# FliT and a nanobody: which replacements make a better predicted binder?

The target is the flagellar protein FliT from Thalassotalea; the sequence shown may be one domain of it.

Target sequence: MSFASLYQQIDDLSAEITALTEKSEFEHVEAKLALRLELLKKVTEQVRQTGNDQDEKTLRTFLLNVQAQDKIQLEILAKERTKSLDDGQKQSKIKKAVNTYQIVSDN

Starting nanobody, numbered sequentially along the chain: QVQLQESGGGLVQAGGSLRLSCVASGRTSSIGLIVWFRQAPGKERKFVAAINNVVSAYAESVKGRFTISRDNAKNTVHLQMNSLKPEDTAVYYCHSFVPSEARNYWGKGTQVTVSS

Computed backbone of the complex, before any changes:
Amino acid sequence: MSFASLYQQIDDLSAEITALTEKSEFEHVEAKLALRLELLKKVTEQVRQTGNDQDEKTLRTFLLNVQAQDKIQLEILAKERTKSLDDGQKQSKIKKAVNTYQIVSDN
Amino acid sequence: QVQLQESGGGLVQAGGSLRLSCVASGRTSSIGLIVWFRQAPGKERKFVAAINNVVSAYAESVKGRFTISRDNAKNTVHLQMNSLKPEDTAVYYCHSFVPSEARNYWGKGTQVTVSS
Repeated sequence: MSFASLYQQIDDLSAEITALTEKSEFEHVEAKLALRLELLKKVTEQVRQTGNDQDEKTLRTFLLNVQAQDKIQLEILAKERTKSLDDGQKQSKIKKAVNTYQIVSDN
Repeated sequence: QVQLQESGGGLVQAGGSLRLSCVASGRTSSIGLIVWFRQAPGKERKFVAAINNVVSAYAESVKGRFTISRDNAKNTVHLQMNSLKPEDTAVYYCHSFVPSEARNYWGKGTQVTVSS
């Protein structure tokens, strides 16, 4: 039994998720993560059914690579969250200043 | 095919520094993500750091002490390891997965030993 097609599909999803995350295009990322998880479960079950030591070693190593790609994705998201908080603080300061000036002008 | 070769390991006192290199050769255009793993005696391999074209990520245990960088002109990834601790003692492996081949590639590893 060849598992190469499943590994390729999983890796293609990982690359697509990373690319969407880098472009801040988050709309479909959750669905792609869910599909990748389904494929990971599928390949894991199929490999375990073989009982083949080499197939299990290949899977274990591939999973380490998937985990490394996830850490890259989380790092990208962490940078975006920090930027959003900074922008929100600037907007709040601007709103406060405008409101203060407007009160003085009305008098 | 892809070949990965680590170098730069050695013996260092705690608090010291080492710089590891991973040189890729062969069909290197197939390599996107390079990952460093380490394996202490009797333990499983553990993630240390990864780098794609522009973004790097680190295991929590090494953040602030290790820096991964990439020199595309030389097909080389570096791991600068500062403030080394005895817990960092391990064989360090570089790793890549090539999707078109559905295949994992590993170097032979380089030993890092940190004495107290």

Every structure and every verdict on binding here is computed by structure prediction; none is a laboratory measurement.

## 1. I34M + P99R

What happens when Ile34 in CDR1 becomes methionine and Pro99 in CDR3 becomes arginine?

Result: The pair underperforms the starting design in silico by a wide margin, so the baseline is unchanged. In the baseline, the binder's Pro99 rests against the target's Gln8 and Asp11, while Ile34 has no lasting contact with the target. With both replacements the prediction settles on no reliable placement, so no new contacts can be read. Arginine's positive charge might have been expected to suit Asp11; perhaps its bulk is the problem where a compact proline sat.

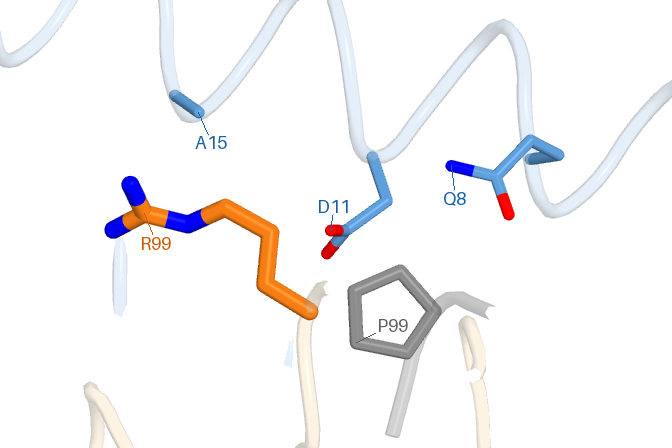
Close-up of P99R laid onto the earlier design's pose, with the old side chain in gray, the new one in orange and the target's Gln8, Asp11 and Ala15 in blue. The close-ups each come from a single predicted structure, whose polar contacts are dashed; the text counts only contacts that most of the models share.

## 2. L33A + N104S

Can Leu33 in CDR1 be trimmed to alanine while Asn104 in CDR3 becomes serine?

Result: This version ranks lower than the baseline, which stays as it was. Leu33 lies against the target's Ala68, Gln69 and Ile72; Ala33 only grazes Ile72. Asn104 hydrogen-bonds to the backbone of Thr58 and touches Thr61, whereas Ser104 hydrogen-bonds to Asn65 instead. The whole pose shifts, and the binder's Glu44 gains a salt bridge with the target's Arg60. A likely reason for the drop is the greasy surface lost when leucine shrinks to alanine, though the two replacements are not separated.

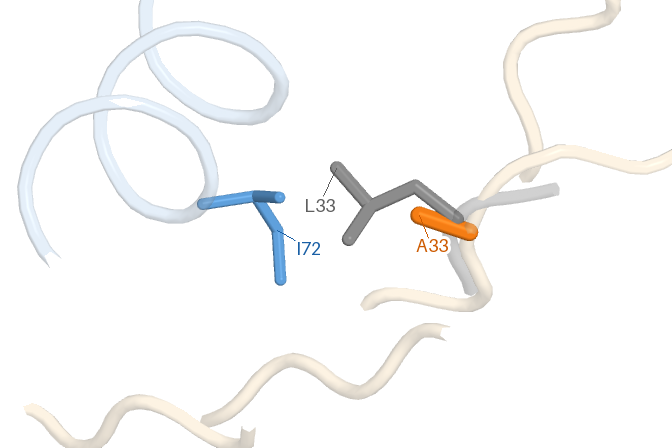
Close-up of L33A, the old binder laid onto the new pose, with the target's Ile72.

## 3. A57Q + H95V + S100N + N104H

How does the baseline respond to one replacement in CDR2, Ala57 to glutamine, and three in CDR3: His95 to valine, Ser100 to asparagine and Asn104 to histidine?

Result: Together they are expected to hurt badly, and none is kept. In the baseline, Ala57 sits on the target's Lys71 and Ile72, His95 hydrogen-bonds to Asn65, Ser100 lightly meets Gln8, and Asn104 holds the backbone of Thr58 and leans on Thr61. The new version has no dependable predicted placement. One plausible contributor is valine at position 95, whose side chain cannot form a hydrogen bond, but four simultaneous changes leave the blame unassigned.

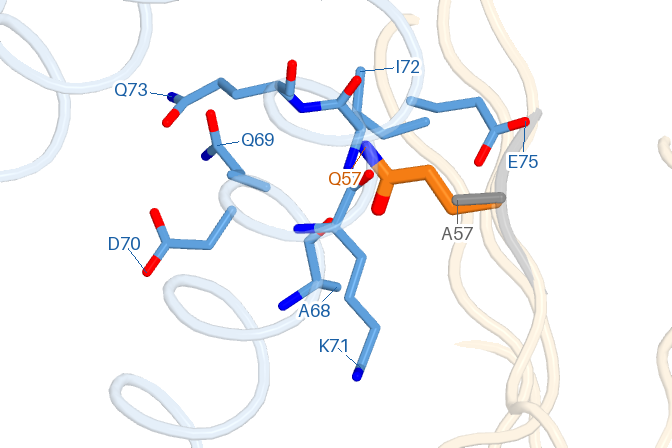
Close-up of A57Q laid onto the earlier design's pose, with target residues including Lys71, Ile72 and Glu75.

## 4. S56T + F97Y + P99L + N104E

Does the interface accept threonine for Ser56 in CDR2, along with tyrosine for Phe97, leucine for Pro99 and glutamate for Asn104 in CDR3?

Result: The quartet ranks far lower than the baseline, which carries on unaltered. Phe97 starts out against the target's Tyr7, Phe62 and Asn65, Pro99 against Gln8 and Asp11, and Asn104 against Thr58 and Thr61; Ser56 only skims Ile72 and Glu75. Once all four are replaced, the model offers no trustworthy pose. Tyrosine adds a polar hydroxyl to a side chain that sits among aromatic neighbors, which may be unfavorable, but nothing here isolates it.

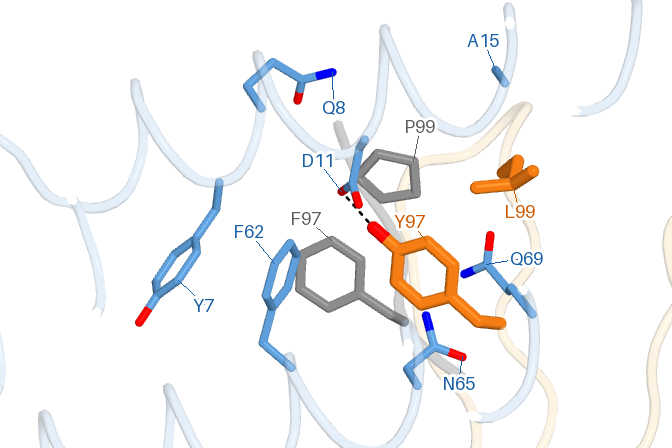
Close-up of F97Y and P99L, with target residues including Tyr7, Gln8, Asp11 and Phe62.

## 5. V54R + V55G

What if two neighboring valines in CDR2 change, Val54 to arginine and Val55 to glycine?

Result: The pair outperforms the starting design in silico, and both replacements enter the baseline. Val54 merely grazed the target's Glu22; Arg54 lies along Thr18 and Glu22 and forms a salt bridge with Glu22. Val55 gives up its firm contact with Ile72, Glu75 and Ile76, leaving Gly55 a light touch on the two isoleucines. Elsewhere, Asn52 now meets Ile72, and Leu33 trades Ala68 and Ile72 for Asn65. The attraction between opposite charges at Arg54 and Glu22 probably helps, although glycine's share is unknown.

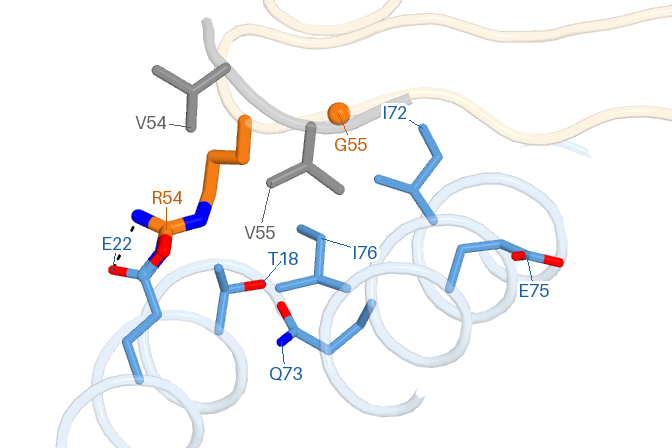
Close-up of V54R and V55G, with target residues including Thr18, Glu22, Ile72 and Ile76.

## 6. N52L + S56E

Would CDR2 do better with leucine at Asn52 and glutamate at Ser56?

Result: In the predictions this version falls below the baseline, so neither replacement is retained. Asn52 rests on the target's Ile72, yet the greasier Leu52 only skims it. Glu56 makes glancing contact with Ile72, Glu75 and Lys79, and Arg54 loses its contact with Thr18. Asn104 does regain a hydrogen bond to the backbone of Thr58. Placing a negative charge near Glu75 may cost something, though nearby Lys79 could offset it, so the reason remains tentative.

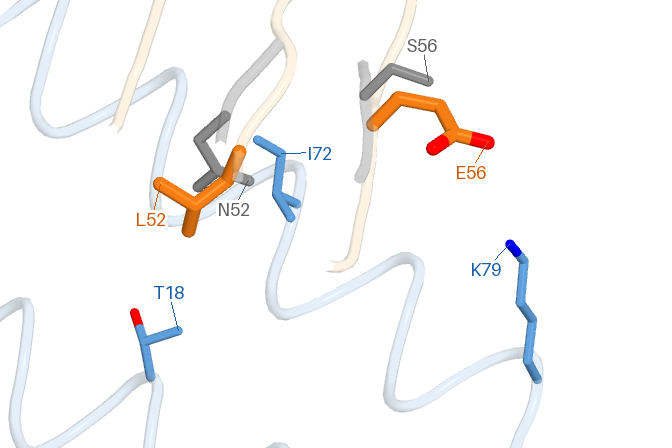
Close-up of N52L and S56E, with the target's Thr18, Ile72 and Lys79.

## 7. L33N + G55A

Can a polar asparagine replace Leu33 in CDR1 while Gly55 in CDR2 gains a methyl group as alanine?

Result: The double replacement is expected to hurt, and the baseline stands. Leu33 touches the target's Asn65 and Gln69; Asn33 keeps only Gln69. Ala55 makes firmer contact with Ile76 than Gly55 did, and Val35, Ala50 and His95 gain contacts with Ala68, Ile72 and Asn65 respectively. Phe97 loses Thr58. Swapping a greasy side chain for a polar one could account for the decline, but the several gained contacts do not point clearly that way.

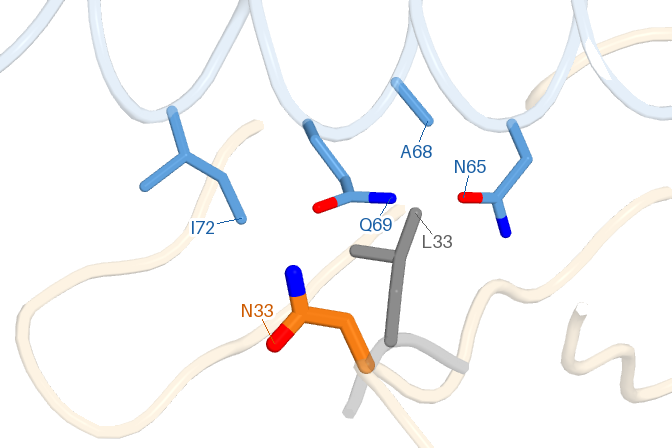
Close-up of L33N, with the target's Asn65, Ala68, Gln69 and Ile72.

## 8. V35K + H95F

What follows from putting lysine at Val35 in CDR1 and phenylalanine at His95 in CDR3?

Result: The new version ranks far lower than the baseline, which is left alone. Contacts alone would not suggest this. Val35 only brushes the target's Asn65, whereas Lys35 lies against it and adds a hydrogen bond; position 95 touches Thr61 before and after. One possible reason is the cost of bringing a charged lysine into an interface where valine sat, a cost that the hydrogen bond may not repay.

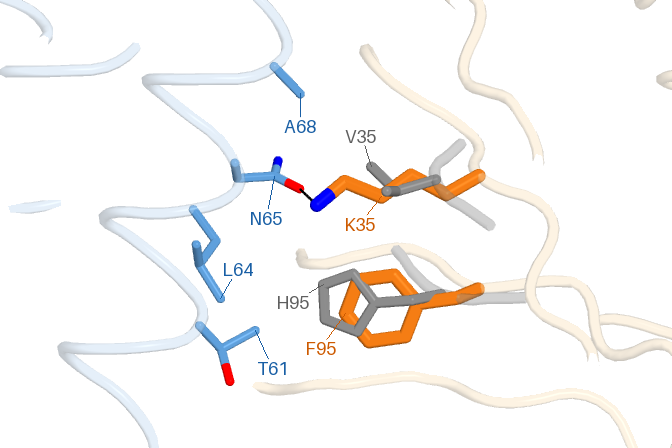
Close-up of V35K and H95F, with the target's Thr61, Leu64, Asn65 and Ala68.

## 9. N52G + S100V

Do Asn52 in CDR2 and Ser100 in CDR3 matter enough that glycine and valine, respectively, change the outcome?

Result: The pair performs about level with the baseline in silico, and the baseline is kept. Asn52's contact with the target's Ile72 fades to a light touch in Gly52. The backbone of Ser100 hydrogen-bonds to Gln8; Val100 loses that bond and only skims Ala4 and Gln8. Meanwhile Val35 reaches Ala68, Arg54 reaches Ala19, and Phe97 exchanges Thr58 for Asn65. These gains may offset the losses.

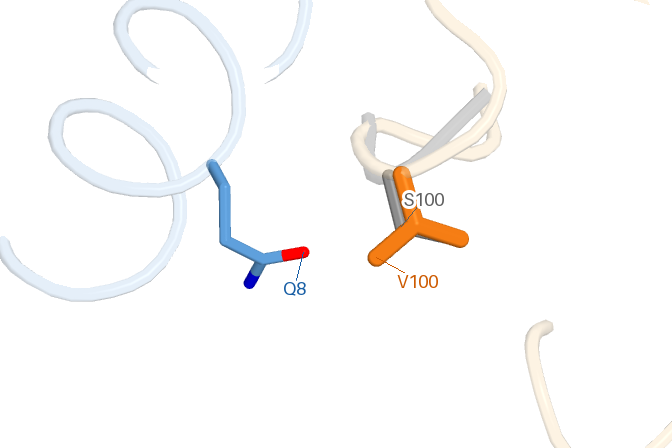
Close-up of S100V, with the target's Gln8.

## 10. A57E + P99A

What does a negative charge at Ala57 in CDR2 do when Pro99 in CDR3 also becomes alanine?

Result: This combination ranks higher than the baseline and becomes the new one. Glu57 stays against the target's Lys71 and Ile72, as Ala57 did, and Ala99 keeps all three of proline's current neighbors: Tyr7, Gln8 and Asp11. There is a price, since Glu57 lies close to the like-charged Glu75 and the binder's Lys63 loses its salt bridge with that residue. Attraction between Glu57 and Lys71 is a reasonable explanation for the gain, but the pair was tested only together.

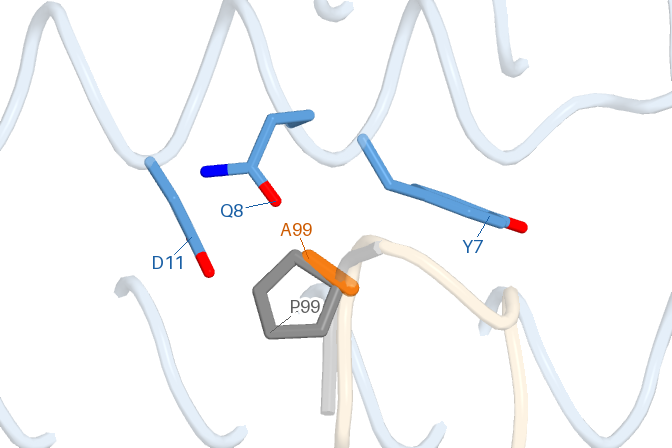
Close-up of P99A, with the target's Tyr7, Gln8 and Asp11.

## 11. N53S + A99P + A102G + N104D

How does the design fare with serine at Asn53 in CDR2 and three CDR3 replacements: Ala99 back to proline, Ala102 to glycine and Asn104 to aspartate?

Result: The set outperforms the baseline in silico, and all four replacements are carried forward. The contacts barely explain why. Pro99 meets the same target residues as Ala99, namely Tyr7, Gln8 and Asp11. Gly102 has a lighter touch on Ala4 and Tyr7 than alanine had, Asp104 keeps the hydrogen bond to Thr61 but less of the surrounding contact, and position 53 has no lasting contact either way. The gain belongs to the group, with its source unresolved.

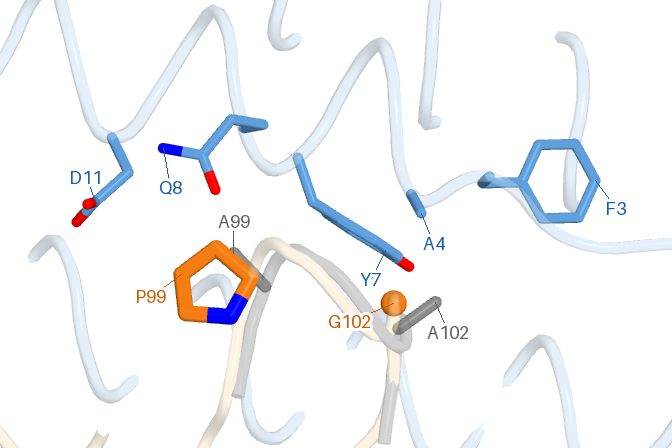
Close-up of A99P and A102G, with target residues including Ala4, Tyr7, Gln8 and Asp11.

## 12. N52I + R54Y + S56L + P99I

Is a greasier surface useful, with isoleucine at Asn52, tyrosine at Arg54 and leucine at Ser56 in CDR2, plus isoleucine at Pro99 in CDR3?

Result: These four are expected to hurt severely, so the baseline does not move. Arg54 now touches the target's Thr18, Glu22 and Ile76, with a salt bridge to Glu22 and a hydrogen bond to Gln73. Asn52 rests on Ile72, Ser56 grazes it, and Pro99 holds its usual three neighbors. The replacement version yields no credible placement. Tyrosine lacks the positive charge needed to pair with Glu22, a likely part of the loss.

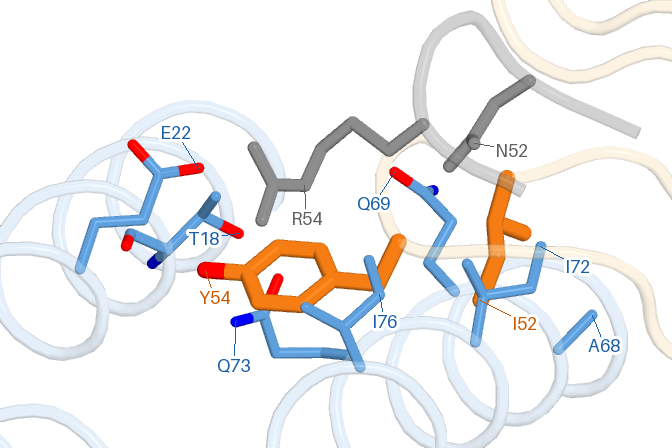
Close-up of N52I and R54Y laid onto the earlier design's pose, with target residues including Glu22, Ile72 and Gln73.

## 13. E57S + P99N

Can serine stand in for Glu57 in CDR2 while asparagine takes over from Pro99 in CDR3?

Result: The pair ranks lower than the baseline, and neither replacement is adopted. Ser57 still touches the target's Lys71 and Ile72, and the crowding of like charges near Glu75 disappears; Lys63 even recovers its salt bridge with Glu75. Asn99 gains a hydrogen bond to Asp11 but loses Tyr7. The loss of glutamate's charge beside Lys71 may outweigh these gains, though the change at position 99 could matter as much.

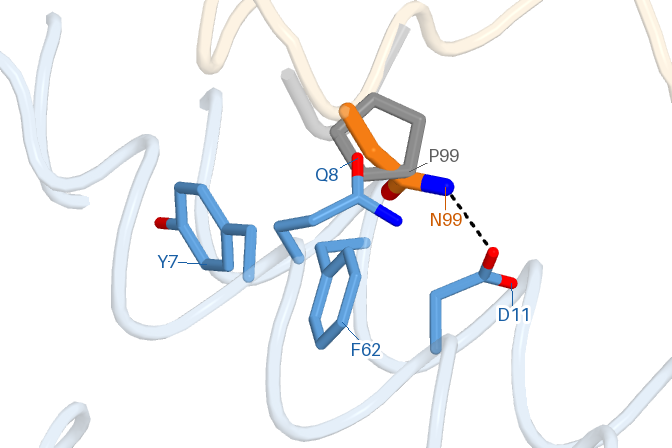
Close-up of P99N, with the target's Tyr7, Gln8, Asp11 and Phe62.

## 14. G55T + E57K + F97K + G102Y

What if CDR2 takes threonine at Gly55 and lysine at Glu57, while CDR3 takes lysine at Phe97 and tyrosine at Gly102?

Result: The baseline outperforms this version in silico by a large margin and is retained. Glu57 sits by the target's Lys71 and Ile72, Phe97 by Tyr7, Thr58 and Phe62, and the two glycines make only light contacts. The replacements leave no pose worth reading. Lysine at position 57 would set like charges against each other near Lys71, a probable handicap, but the other three changes may contribute.

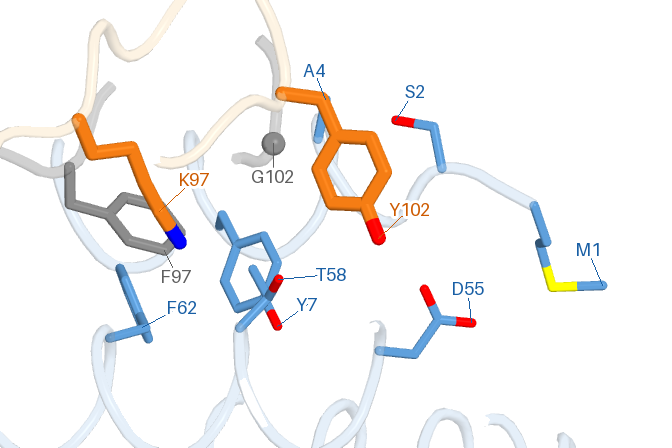
Close-up of F97K and G102Y laid onto the earlier design's pose, with target residues including Ala4, Tyr7, Thr58 and Phe62.

## 15. G55S + P99L

Do a small serine at Gly55 in CDR2 and a larger leucine at Pro99 in CDR3 suit the design?

Result: Predicted performance drops steeply, and the baseline remains in place. Gly55 only grazes the target's Ile72, while Pro99 sits against Tyr7, Gln8 and Asp11. No confident arrangement emerges for the new pair. Leucine is bulkier than the proline or alanine that this spot has accommodated, so size is a fair suspect, with serine's effect unknown.

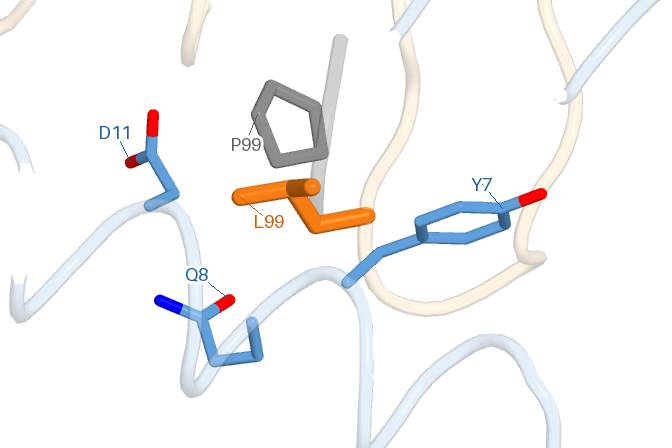
Close-up of P99L, with the target's Tyr7, Gln8 and Asp11.

## 16. L33F + E57P + H95N + D104E

How does the baseline take phenylalanine at Leu33 in CDR1, proline at Glu57 in CDR2, and asparagine at His95 with glutamate at Asp104 in CDR3?

Result: This group ranks far lower, and the baseline persists. Some contacts actually grow: Phe33 adds the target's Ala68 to Asn65 and Gln69, and Glu104 touches Thr58 and Thr61 while keeping its hydrogen bond to Thr61. Pro57, however, abandons Lys71 and Ile72 for Ala68. Asn95 no longer reaches Asn65, Asn52 loses Ile72, and Arg54 loses its hydrogen bond to Gln73. Losing the negative charge beside Lys71 may be one cause among several.

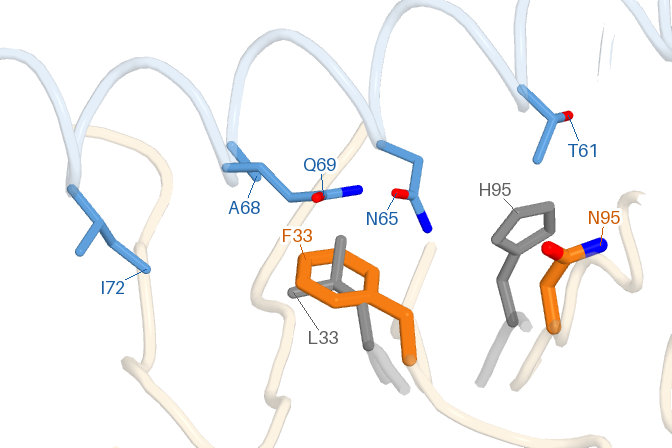
Close-up of L33F and H95N, with target residues including Thr61, Asn65, Ala68 and Gln69.

## 17. R54S + P99Y

Could a short serine at Arg54 in CDR2 be balanced by a large tyrosine at Pro99 in CDR3?

Result: The exchange is expected to hurt a great deal, and the baseline holds. Tyr99 keeps the target's Tyr7, Gln8 and Asp11, then adds Phe62 and a hydrogen bond to Gln69. Ser54, by contrast, only skims Glu22, Ile72 and Ile76, and the salt bridge to Glu22 is gone. Asn52 also loses Ile72. Serine is short and uncharged, so it cannot replace arginine's pairing with Glu22; that loss probably outweighs the new contacts.

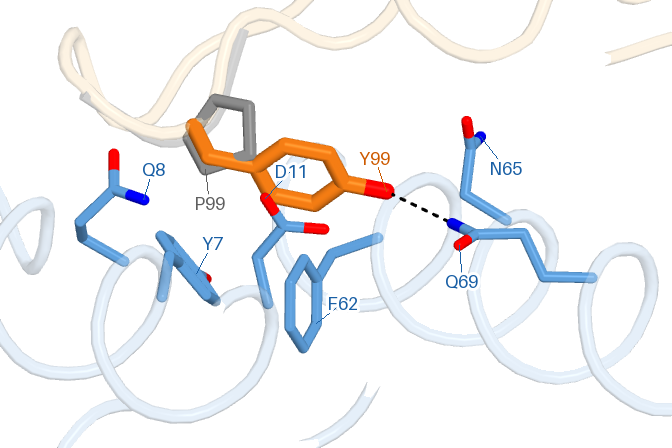
Close-up of P99Y, with target residues including Tyr7, Asp11, Phe62 and Gln69.

## 18. S56N + E57D + F97L + R103Y

What do asparagine at Ser56 and aspartate at Glu57 in CDR2 do alongside leucine at Phe97 and tyrosine at Arg103 in CDR3?

Result: The set underperforms the baseline by a wide margin in silico, and nothing is carried forward. Phe97 lies against the target's Tyr7, Thr58 and Phe62, Glu57 against Lys71 and Ile72, while Ser56 and Arg103 only graze Ile72 and Thr58. The model finds no dependable pose for the replacements. Leucine is greasy but not aromatic, which may matter beside Tyr7 and Phe62; aspartate's shorter reach is another candidate.

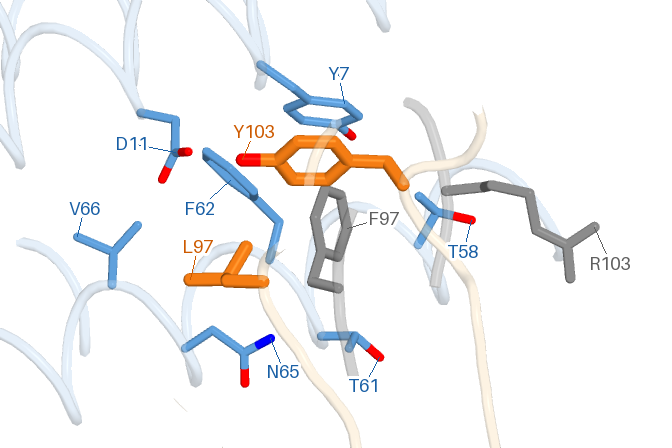
Close-up of F97L and R103Y, with target residues including Tyr7, Thr58, Thr61 and Phe62.

## The best design and what this target wants

The highest-ranked design is the one formed in round 11. It differs from the start by N53S + V54R + V55G + A57E + A102G + N104D, and it is predicted to perform far better.

Final sequence: QVQLQESGGGLVQAGGSLRLSCVASGRTSSIGLIVWFRQAPGKERKFVAAINSRGSEYAESVKGRFTISRDNAKNTVHLQMNSLKPEDTAVYYCHSFVPSEGRDYWGKGTQVTVSS

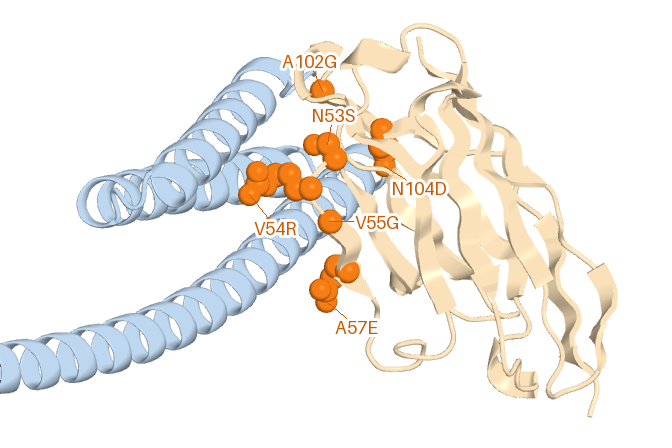
The whole final complex, with the target in pale blue, the binder in pale orange and the side chains that differ from the start as orange spheres.

Every round changed at least two residues, so these lessons are what the predictions favor, not proven effects of single positions.

In CDR2, they favor a long, positively charged side chain at position 54 to pair with the target's Glu22; tyrosine and serine both appear in much weaker sets. Position 57 favors glutamate beside Lys71, despite nearby Glu75. Serine, aspartate, lysine and proline there all accompany declines. Glycine at 55 is the safest choice seen, and Asn52 is best not made greasy, although glycine there, paired with S100V, came out about even.

In CDR3, position 97 favors phenylalanine against Tyr7 and Phe62; tyrosine, leucine and lysine all sit in failing groups. Position 99 favors compact proline or alanine beside Tyr7, Gln8 and Asp11, while arginine, leucine, isoleucine, tyrosine and asparagine all coincide with losses. Aspartate at 104 keeps a hydrogen bond to Thr61, and glycine at 102 belongs to the best set.

In CDR1, leucine at 33 remains the best supported choice against Asn65 and Gln69, and a lysine at 35 is best avoided. Above all, extra contacts do not guarantee a better rank: the predictions favor well-matched charge at the Glu22 and Lys71 sites, an aromatic ring at 97 and little bulk at 99.